# Fitting a nanobody to a helical surface of an S100 protein

A surface that mixes hydrocarbon with charge poses a chemical problem: a binder must cover the nonpolar parts without stranding polar groups away from water. The largely helical site considered here, on protein S100-A1-like from Pantherophis guttatus, was such a surface. All structures and binding changes below came from computation, not experiment.

Target sequence: MPRQLERAMEIIINVFHQYSSKGGDKDKLSKKELKELLQKELGLETQKYPEGVDKIMRDLDQNGDGQVSFQEFVNLAVTVLITRNPSFSEET

Starting nanobody: QVQLVETGGGLVQPGGSLRLSCAASGFPFFLFGVGWARQVPGKGLEWVSYINPQGTARYQDSVKGRFTISRDNAKSTVYLQMNSLKPEDTAVYYCATLYIPLSTLEPRRSWGQGTQVTVSS

Co-folded model of the target and the binder:
């Protein structure tokens, strides 16, 4: 049985690929795939805040190709983890 | 660049109400919590209230039941409704966020310029 952290990392990878594999580059997320992932997996109301998703894409898409690599997705996931967890956000 | 702008301060009598607004720009607002702090004359800076990205609010005990924090993610704005104001609520009120750039993950604390609230007869 994998260690608990190894299982968590596998889940993150699997969720990414569930959305990235739907079209074009199967190892990157399009803007559409990212929006769907954020809505379904993190409960973010992305259709209410289309400007917010545009800002996320601009921040993440370091090479300007309009897609999100796994590494960039992990950066977003870390940010969401920190900003949602009371033990981290109470230090603001 | 991250900007926070407070408005809504003023002079009000004890028992009165004010609503502060904090307009945010330059970052994906809906991912980040925003808080209010106040600089009370003769004292240090103290936190007042905080609202996380999902809308969960927290309050300092001295304002609980009198102040309500809320957010409108579509307008990138946080509000502080202050009711039953007391002279000890007199302060410069600041909004603040801990912004984490998605490309670097290096947290940056950003503050507004503040708005004066004066509660006095």

Residues are numbered sequentially along each chain, not by an antibody scheme. Every mutation was in the nanobody, and target residues are labelled as such. Each candidate was compared with its parent, the best design up to that point.

## Leu31 to Gln

After mutation of Leu31 to Gln in CDR1, the predicted affinity was much lower. Leucine had rested against target Ile56 while its backbone hydrogen-bonded to target Thr83. The candidate could not be placed reliably on the target, perhaps because a polar amide suited this hydrocarbon contact poorly.

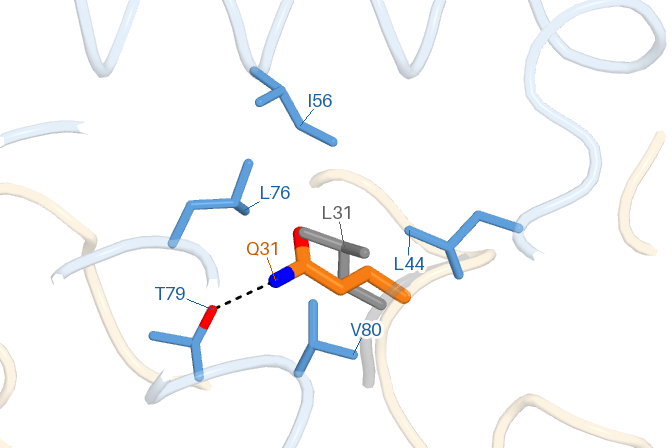
Leu31 to Gln near target Ile56, Leu76 and Thr79, with the old side chain gray, the new one orange and target residues blue. Each close-up shows one of several predicted models, with close polar atoms joined by dashes; some don't hold up in repeat predictions, and the text doesn't count them.

## Tyr50 to Ser and Leu102 to Trp

Introducing Tyr50 to Ser in CDR2 and Leu102 to Trp in CDR3 was expected to weaken binding. Tyr50 had only grazed the target, whereas Leu102 had nestled among target Ile56, Asp59, Leu60, Leu76 and Thr79. No dependable binding geometry emerged. The large indole may have crowded that space, although the two effects could not be separated.

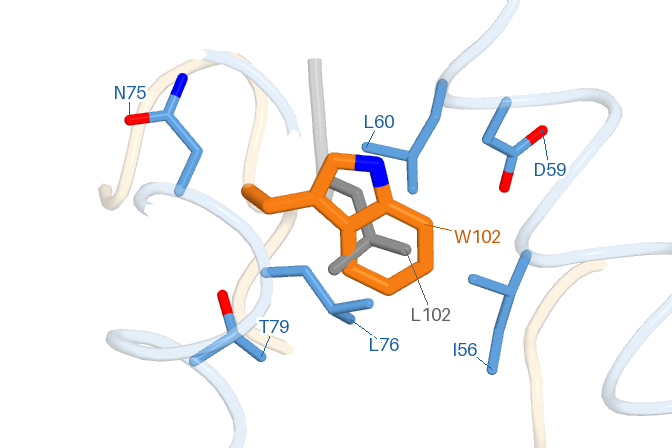
Leu102 to Trp among target Ile56, Leu60, Leu76 and Thr79.

## Leu105 to Val and Arg109 to Tyr

Modeling suggested that, with the CDR3 mutations Leu105 to Val and Arg109 to Tyr, the nanobody lost affinity. Leu105 had lain against target Asn75 and Val78, and Arg109 had hydrogen-bonded to the backbone of target Thr92. The shorter valine may have lacked reach, but the modelled complex was too uncertain to tell.

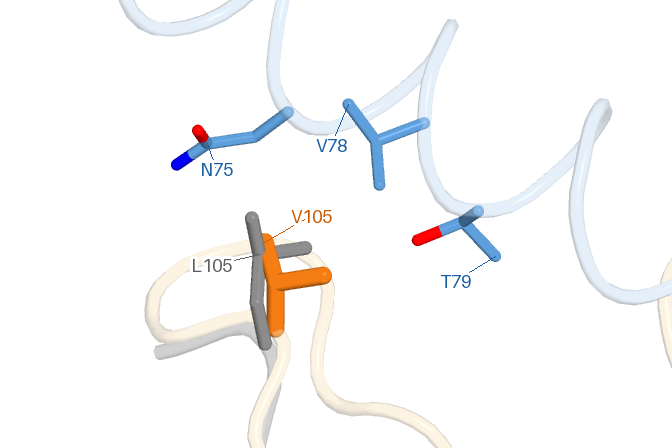
Leu105 to Val beside target Asn75, Val78 and Thr79.

## Ile100 to Asp and Leu102 to Val

With Ile100 changed to Asp and Leu102 to Val, the computed affinity fell sharply. Ile100 had contacted target Ile82, and the candidate had no trustworthy placement. Putting a carboxylate against hydrocarbon and shortening the well-enclosed leucine were both plausible causes.

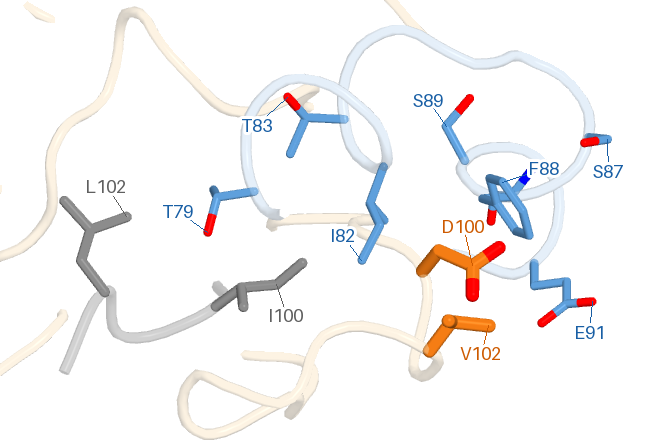
Ile100 to Asp and Leu102 to Val, overlaid on the parent's pose, with target Thr79, Ile82 and Thr83.

## Ser103 to Arg

Adding Ser103 to Arg in CDR3 was predicted to tighten binding. Serine had touched target Gln62. Arginine kept that contact, reached target Asp59 and made a backbone hydrogen bond to target Asn75, although nanobody Tyr99 lost its bond to that aspartate. A long, positive side chain probably suited this acidic, polar edge. This candidate replaced the starting design as parent.

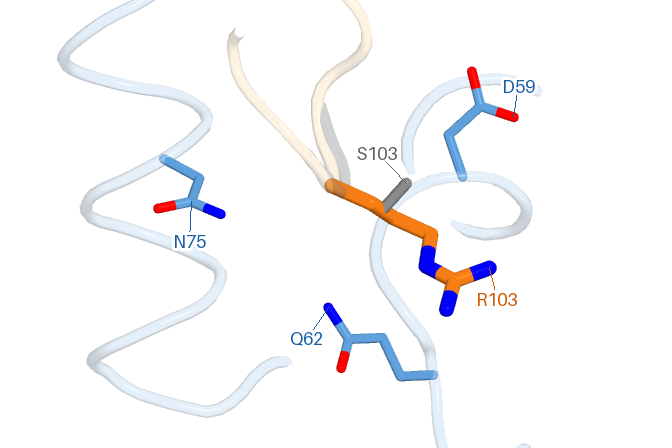
Ser103 to Arg near target Asp59, Gln62 and Asn75.

## Arg109 to Tyr in the Arg103 parent

In the model, mutating Arg109 to Tyr alone cost the nanobody affinity. Arginine had leaned on target Thr92, while tyrosine found no lasting partner, and nanobody Arg58 lost contact with target Glu90. A looser hold on the target's C-terminal end may have been responsible. Arg109 was retained.

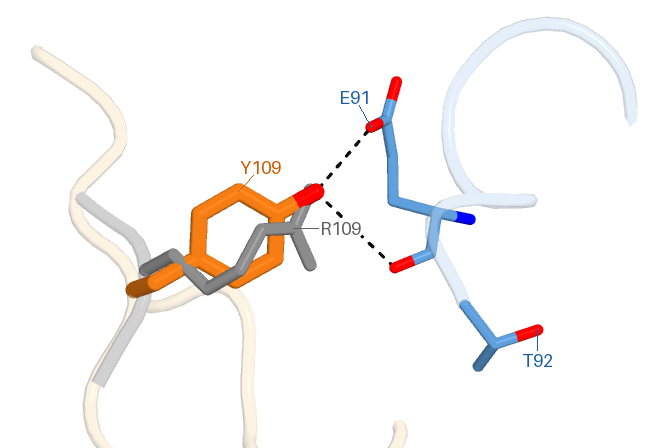
Arg109 to Tyr near target Glu91 and Thr92.

## Pro28 to Val and Pro53 to Asp

After Pro28 to Val in CDR1 and Pro53 to Asp in CDR2, the predicted affinity was higher. Valine kept proline's contacts with target Lys55 and Ile56 and added target Gly52. Pro53 had touched target Thr83, whereas aspartate formed a salt bridge with target Arg84.

Elsewhere, nanobody Phe30 reached target Thr46, Leu31 reached target Leu76, and Tyr50 hydrogen-bonded to the backbone of target Thr83. Charge pairing and better-seated loops could each have contributed. Both mutations were carried forward.

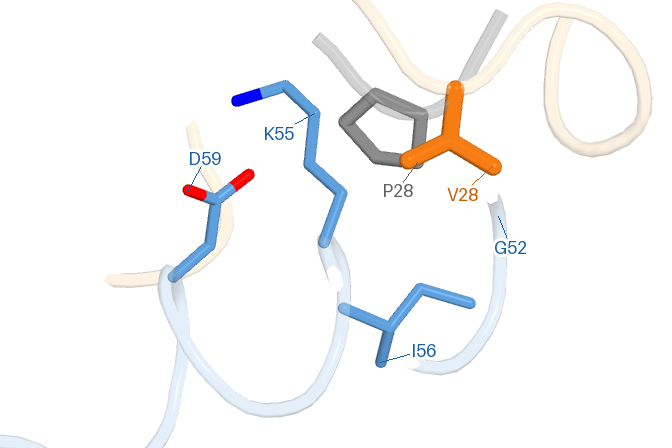
Pro28 to Val beside target Gly52, Lys55 and Ile56.

## Leu31 to Asn and Leu102 to Asn

Replacing both Leu31 and Leu102 with Asn was expected to make binding far weaker. In the parent, Leu31 touched target Leu44, and the two leucines shared target Ile56 and Leu76. The candidate yielded no credible complex. Asparagine resembles leucine in shape, but its amide prefers water or hydrogen-bond partners, which this oily patch was unlikely to supply.

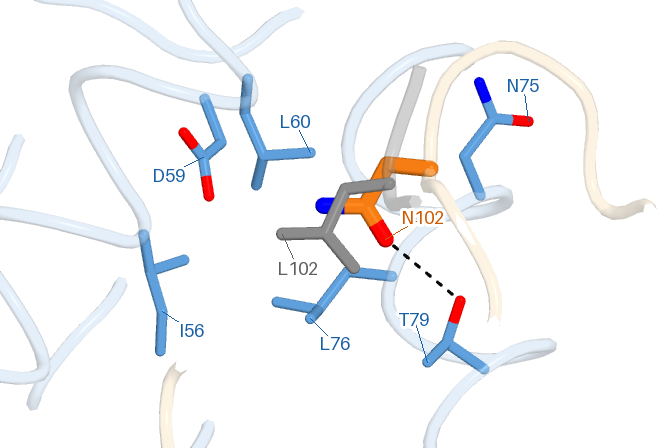
Leu102 to Asn among target Ile56, Leu60, Leu76 and Thr79.

## Asp53 to Trp and Leu105 to Lys

Modeling indicated that, with Asp53 changed to Trp and Leu105 to Lys, the nanobody lost much affinity. Tryptophan still touched target Arg84 but could not form the salt bridge. Lysine gave up leucine's contact with target Val78 and only brushed target Asn75.

CDR1 also shed contacts, while nanobody Leu98 and Ile100 gained target Phe88. The pair had apparently spoiled both a charge match and a nonpolar match, in unknown proportions.

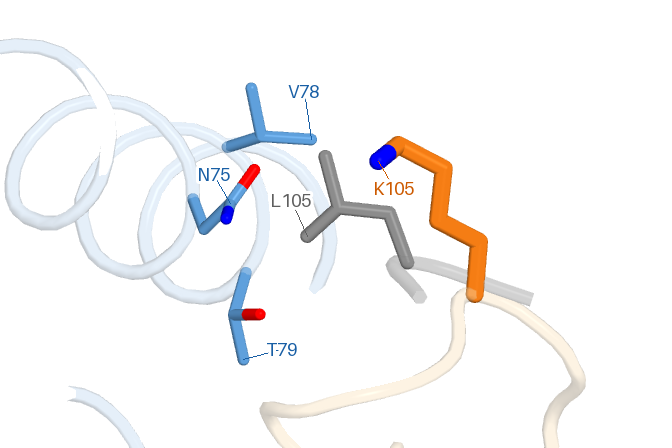
Leu105 to Lys near target Asn75, Val78 and Thr79.

## Leu98 to Arg and Ile100 to Tyr

With Leu98 to Arg and Ile100 to Tyr in CDR3, the computed affinity was much lower. Position 98 exchanged contact with target Ser89 for a salt bridge to target Glu90. Ile100 had covered target Thr79, Ile82 and Thr83, but tyrosine kept only the isoleucine contact.

Nanobody Leu31, Phe32 and Tyr50 also lost interactions with target Thr83. The new salt bridge evidently did not repay the disruption around that threonine.

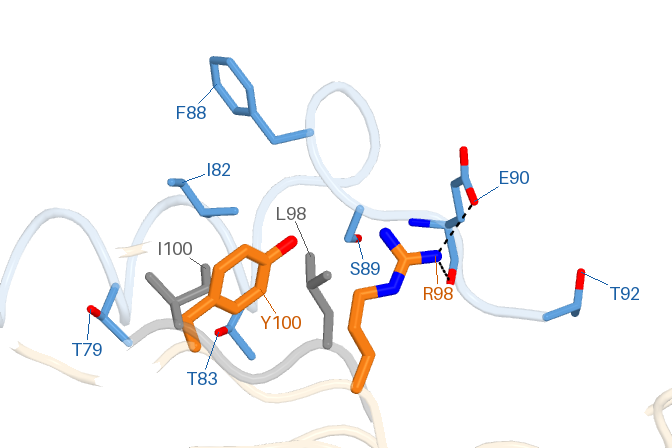
Leu98 to Arg and Ile100 to Tyr near target Ile82, Thr83, Ser89 and Glu90.

## Arg109 to Tyr in the Val28, Asp53 parent

Adding Arg109 to Tyr to this parent was predicted to leave binding about the same. Arginine's hydrogen bond to the backbone of target Ser89 disappeared, and tyrosine made no persistent contact, but nanobody Asn52 gained contact with target Arg84. The effect of this mutation thus seemed to depend on its surroundings. The parent was kept.

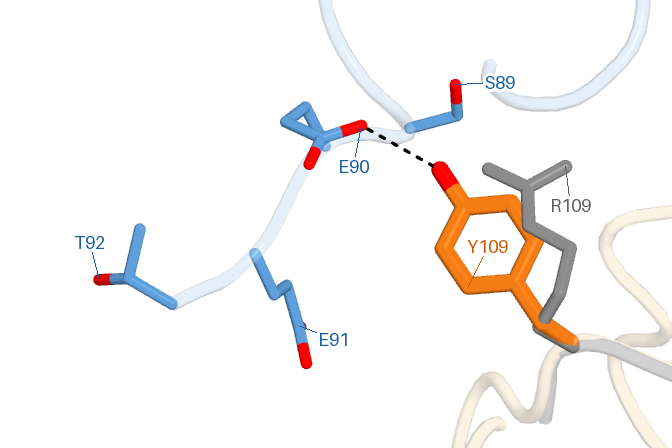
Arg109 to Tyr near target Ser89, Glu90 and Thr92.

## Phe32 to Tyr and Arg109 to Tyr

Modeling suggested that, upon combining Phe32 to Tyr in CDR1 with Arg109 to Tyr, the nanobody gained affinity. Tyr32 lay on target Thr79 and Thr83, as phenylalanine had, and Tyr109 now took over arginine's bond to the backbone of target Ser89. Nanobody Asn52 again reached target Arg84, while Arg103 lost its backbone bond to target Asn75.

Since Tyr109 alone had been neutral in this parent, Tyr32 appeared to make the difference, at least alongside it. Its unchanged contacts did not show why. The double mutant became the parent.

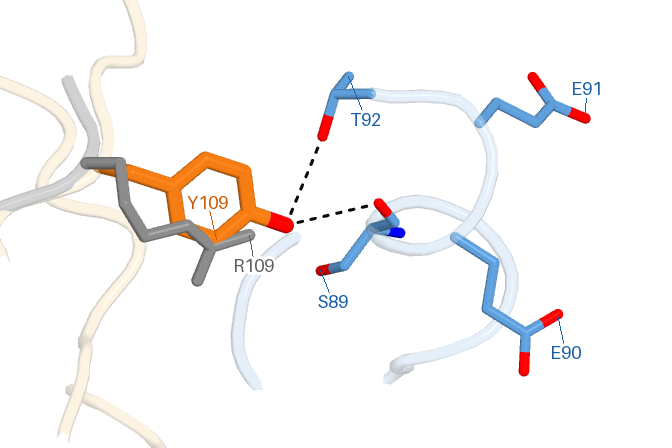
Arg109 to Tyr beside target Ser89, Glu90, Glu91 and Thr92.

## Tyr50 to Phe and Leu98 to Arg

After Tyr50 to Phe and Leu98 to Arg, the predicted affinity dropped steeply. Tyr50 had bonded to the backbone of target Thr83 and touched target Pro86, but phenylalanine, lacking the hydroxyl, kept neither interaction. Leu98 had only skimmed the surface, whereas arginine bonded to the backbone of target Phe88. Nanobody Asn52 and Gln54 also lost hydrogen bonds, suggesting that CDR2 had loosened.

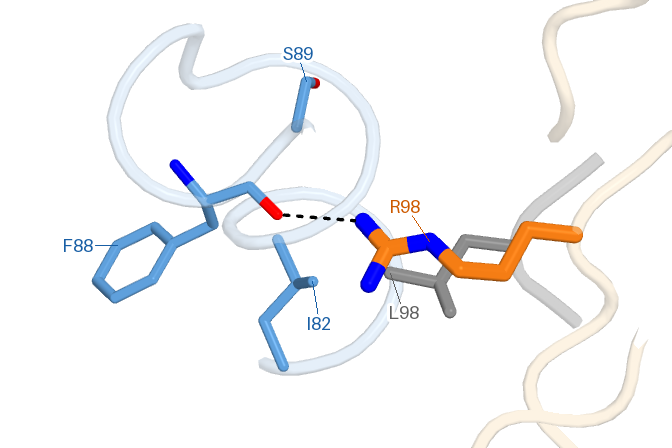
Leu98 to Arg near target Ile82, Phe88 and Ser89.

## Leu98 to Arg

Introducing Leu98 to Arg by itself was expected to weaken binding greatly. Arginine again bonded to the backbone of target Phe88. However, nanobody Asn52 lost its packing against target Arg84, Ile100 left target Thr83, and framework Ala74 lost its backbone bond to target Tyr49.

This mutation was therefore enough to produce a large predicted loss. In every candidate that carried it, arginine found a polar partner while contacts elsewhere gave way, suggesting that it shifted the wider interface.

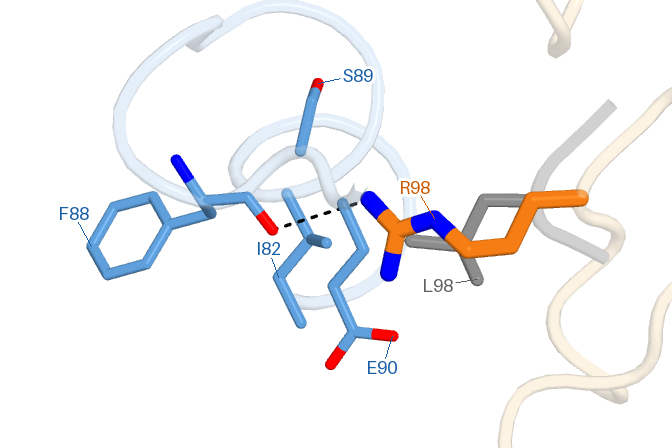
Leu98 to Arg with target Ile82, Phe88, Ser89 and Glu90.

## Val28 to Pro

In the model, reverting Val28 to Pro cost the nanobody much of its affinity. Both residues touched target Gly52, Lys55 and Ile56. The differences lay in the framework, where Asn73 and Ala74 lost hydrogen bonds to target Glu45 and Tyr49, respectively.

Proline restricts the backbone and may have changed how CDR1 and the neighboring framework met the target. The reversion supported a role for Val28 in the earlier gain, and valine stayed.

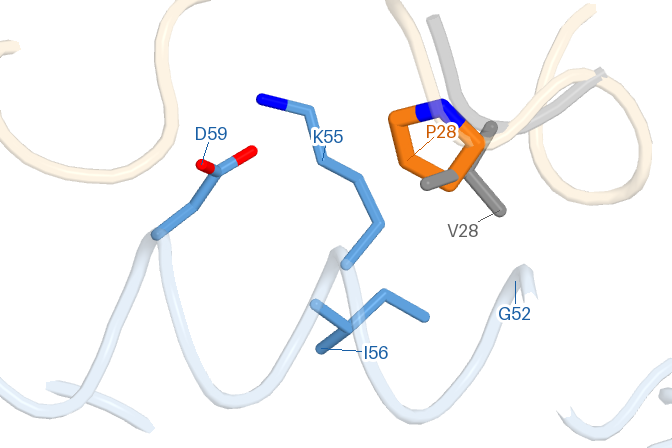
Val28 to Pro beside target Gly52, Lys55 and Ile56.

## Tyr50 to Phe and Pro101 to Arg

With Tyr50 to Phe and the CDR3 mutation Pro101 to Arg, the computed affinity was essentially unchanged. Phenylalanine lacked the bond to target Thr83 but kept target Pro86 and added target Phe88 and Ser89. Neither residue at position 101 engaged the target steadily.

Nanobody Arg103 regained its backbone bond to target Asn75, and nanobody Arg58 left target Pro86. Ring packing may have offset the missing hydroxyl. The parent was retained.

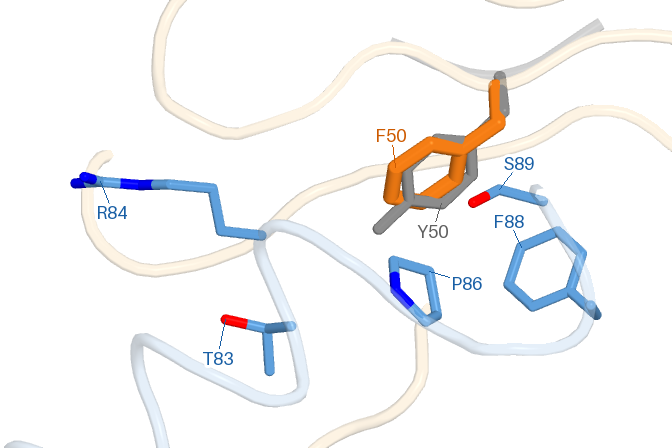
Tyr50 to Phe near target Thr83, Pro86, Phe88 and Ser89.

## The resulting design

The best design carried Pro28 to Val, Phe32 to Tyr, Pro53 to Asp, Ser103 to Arg and Arg109 to Tyr. It was predicted to bind far more tightly than the starting nanobody, with a confidently modelled interface.

Final nanobody: QVQLVETGGGLVQPGGSLRLSCAASGFVFFLYGVGWARQVPGKGLEWVSYINDQGTARYQDSVKGRFTISRDNAKSTVYLQMNSLKPEDTAVYYCATLYIPLRTLEPRYSWGQGTQVTVSS

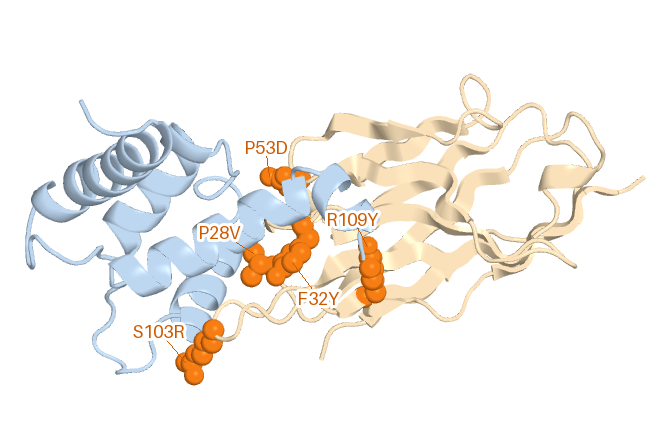
The whole final complex, with the target pale blue, the nanobody pale orange and side chains that differ from the start as orange spheres.

## What the predictions favored

The predictions favored aliphatic nanobody side chains over the target's nonpolar surface: Leu31 and Leu102 against target Ile56 and Leu76, Ile100 against target Ile82, and Leu105 against target Val78. Candidates that altered their size or polarity all fared worse, although only position 31 was tested alone. Val28 was preferred to proline, and Tyr32 was favored in combination with Tyr109.

Charge was favored where it complemented the rim, with Arg103 beside target Asp59 and, less certainly, Asp53 opposite target Arg84. An aromatic ring at position 50 appeared acceptable with or without its hydroxyl.

The changes to avoid were polar groups on the nonpolar patch, proline at position 28 and arginine at position 98. In these models, a new hydrogen bond or salt bridge did not compensate for disturbing the surrounding fit.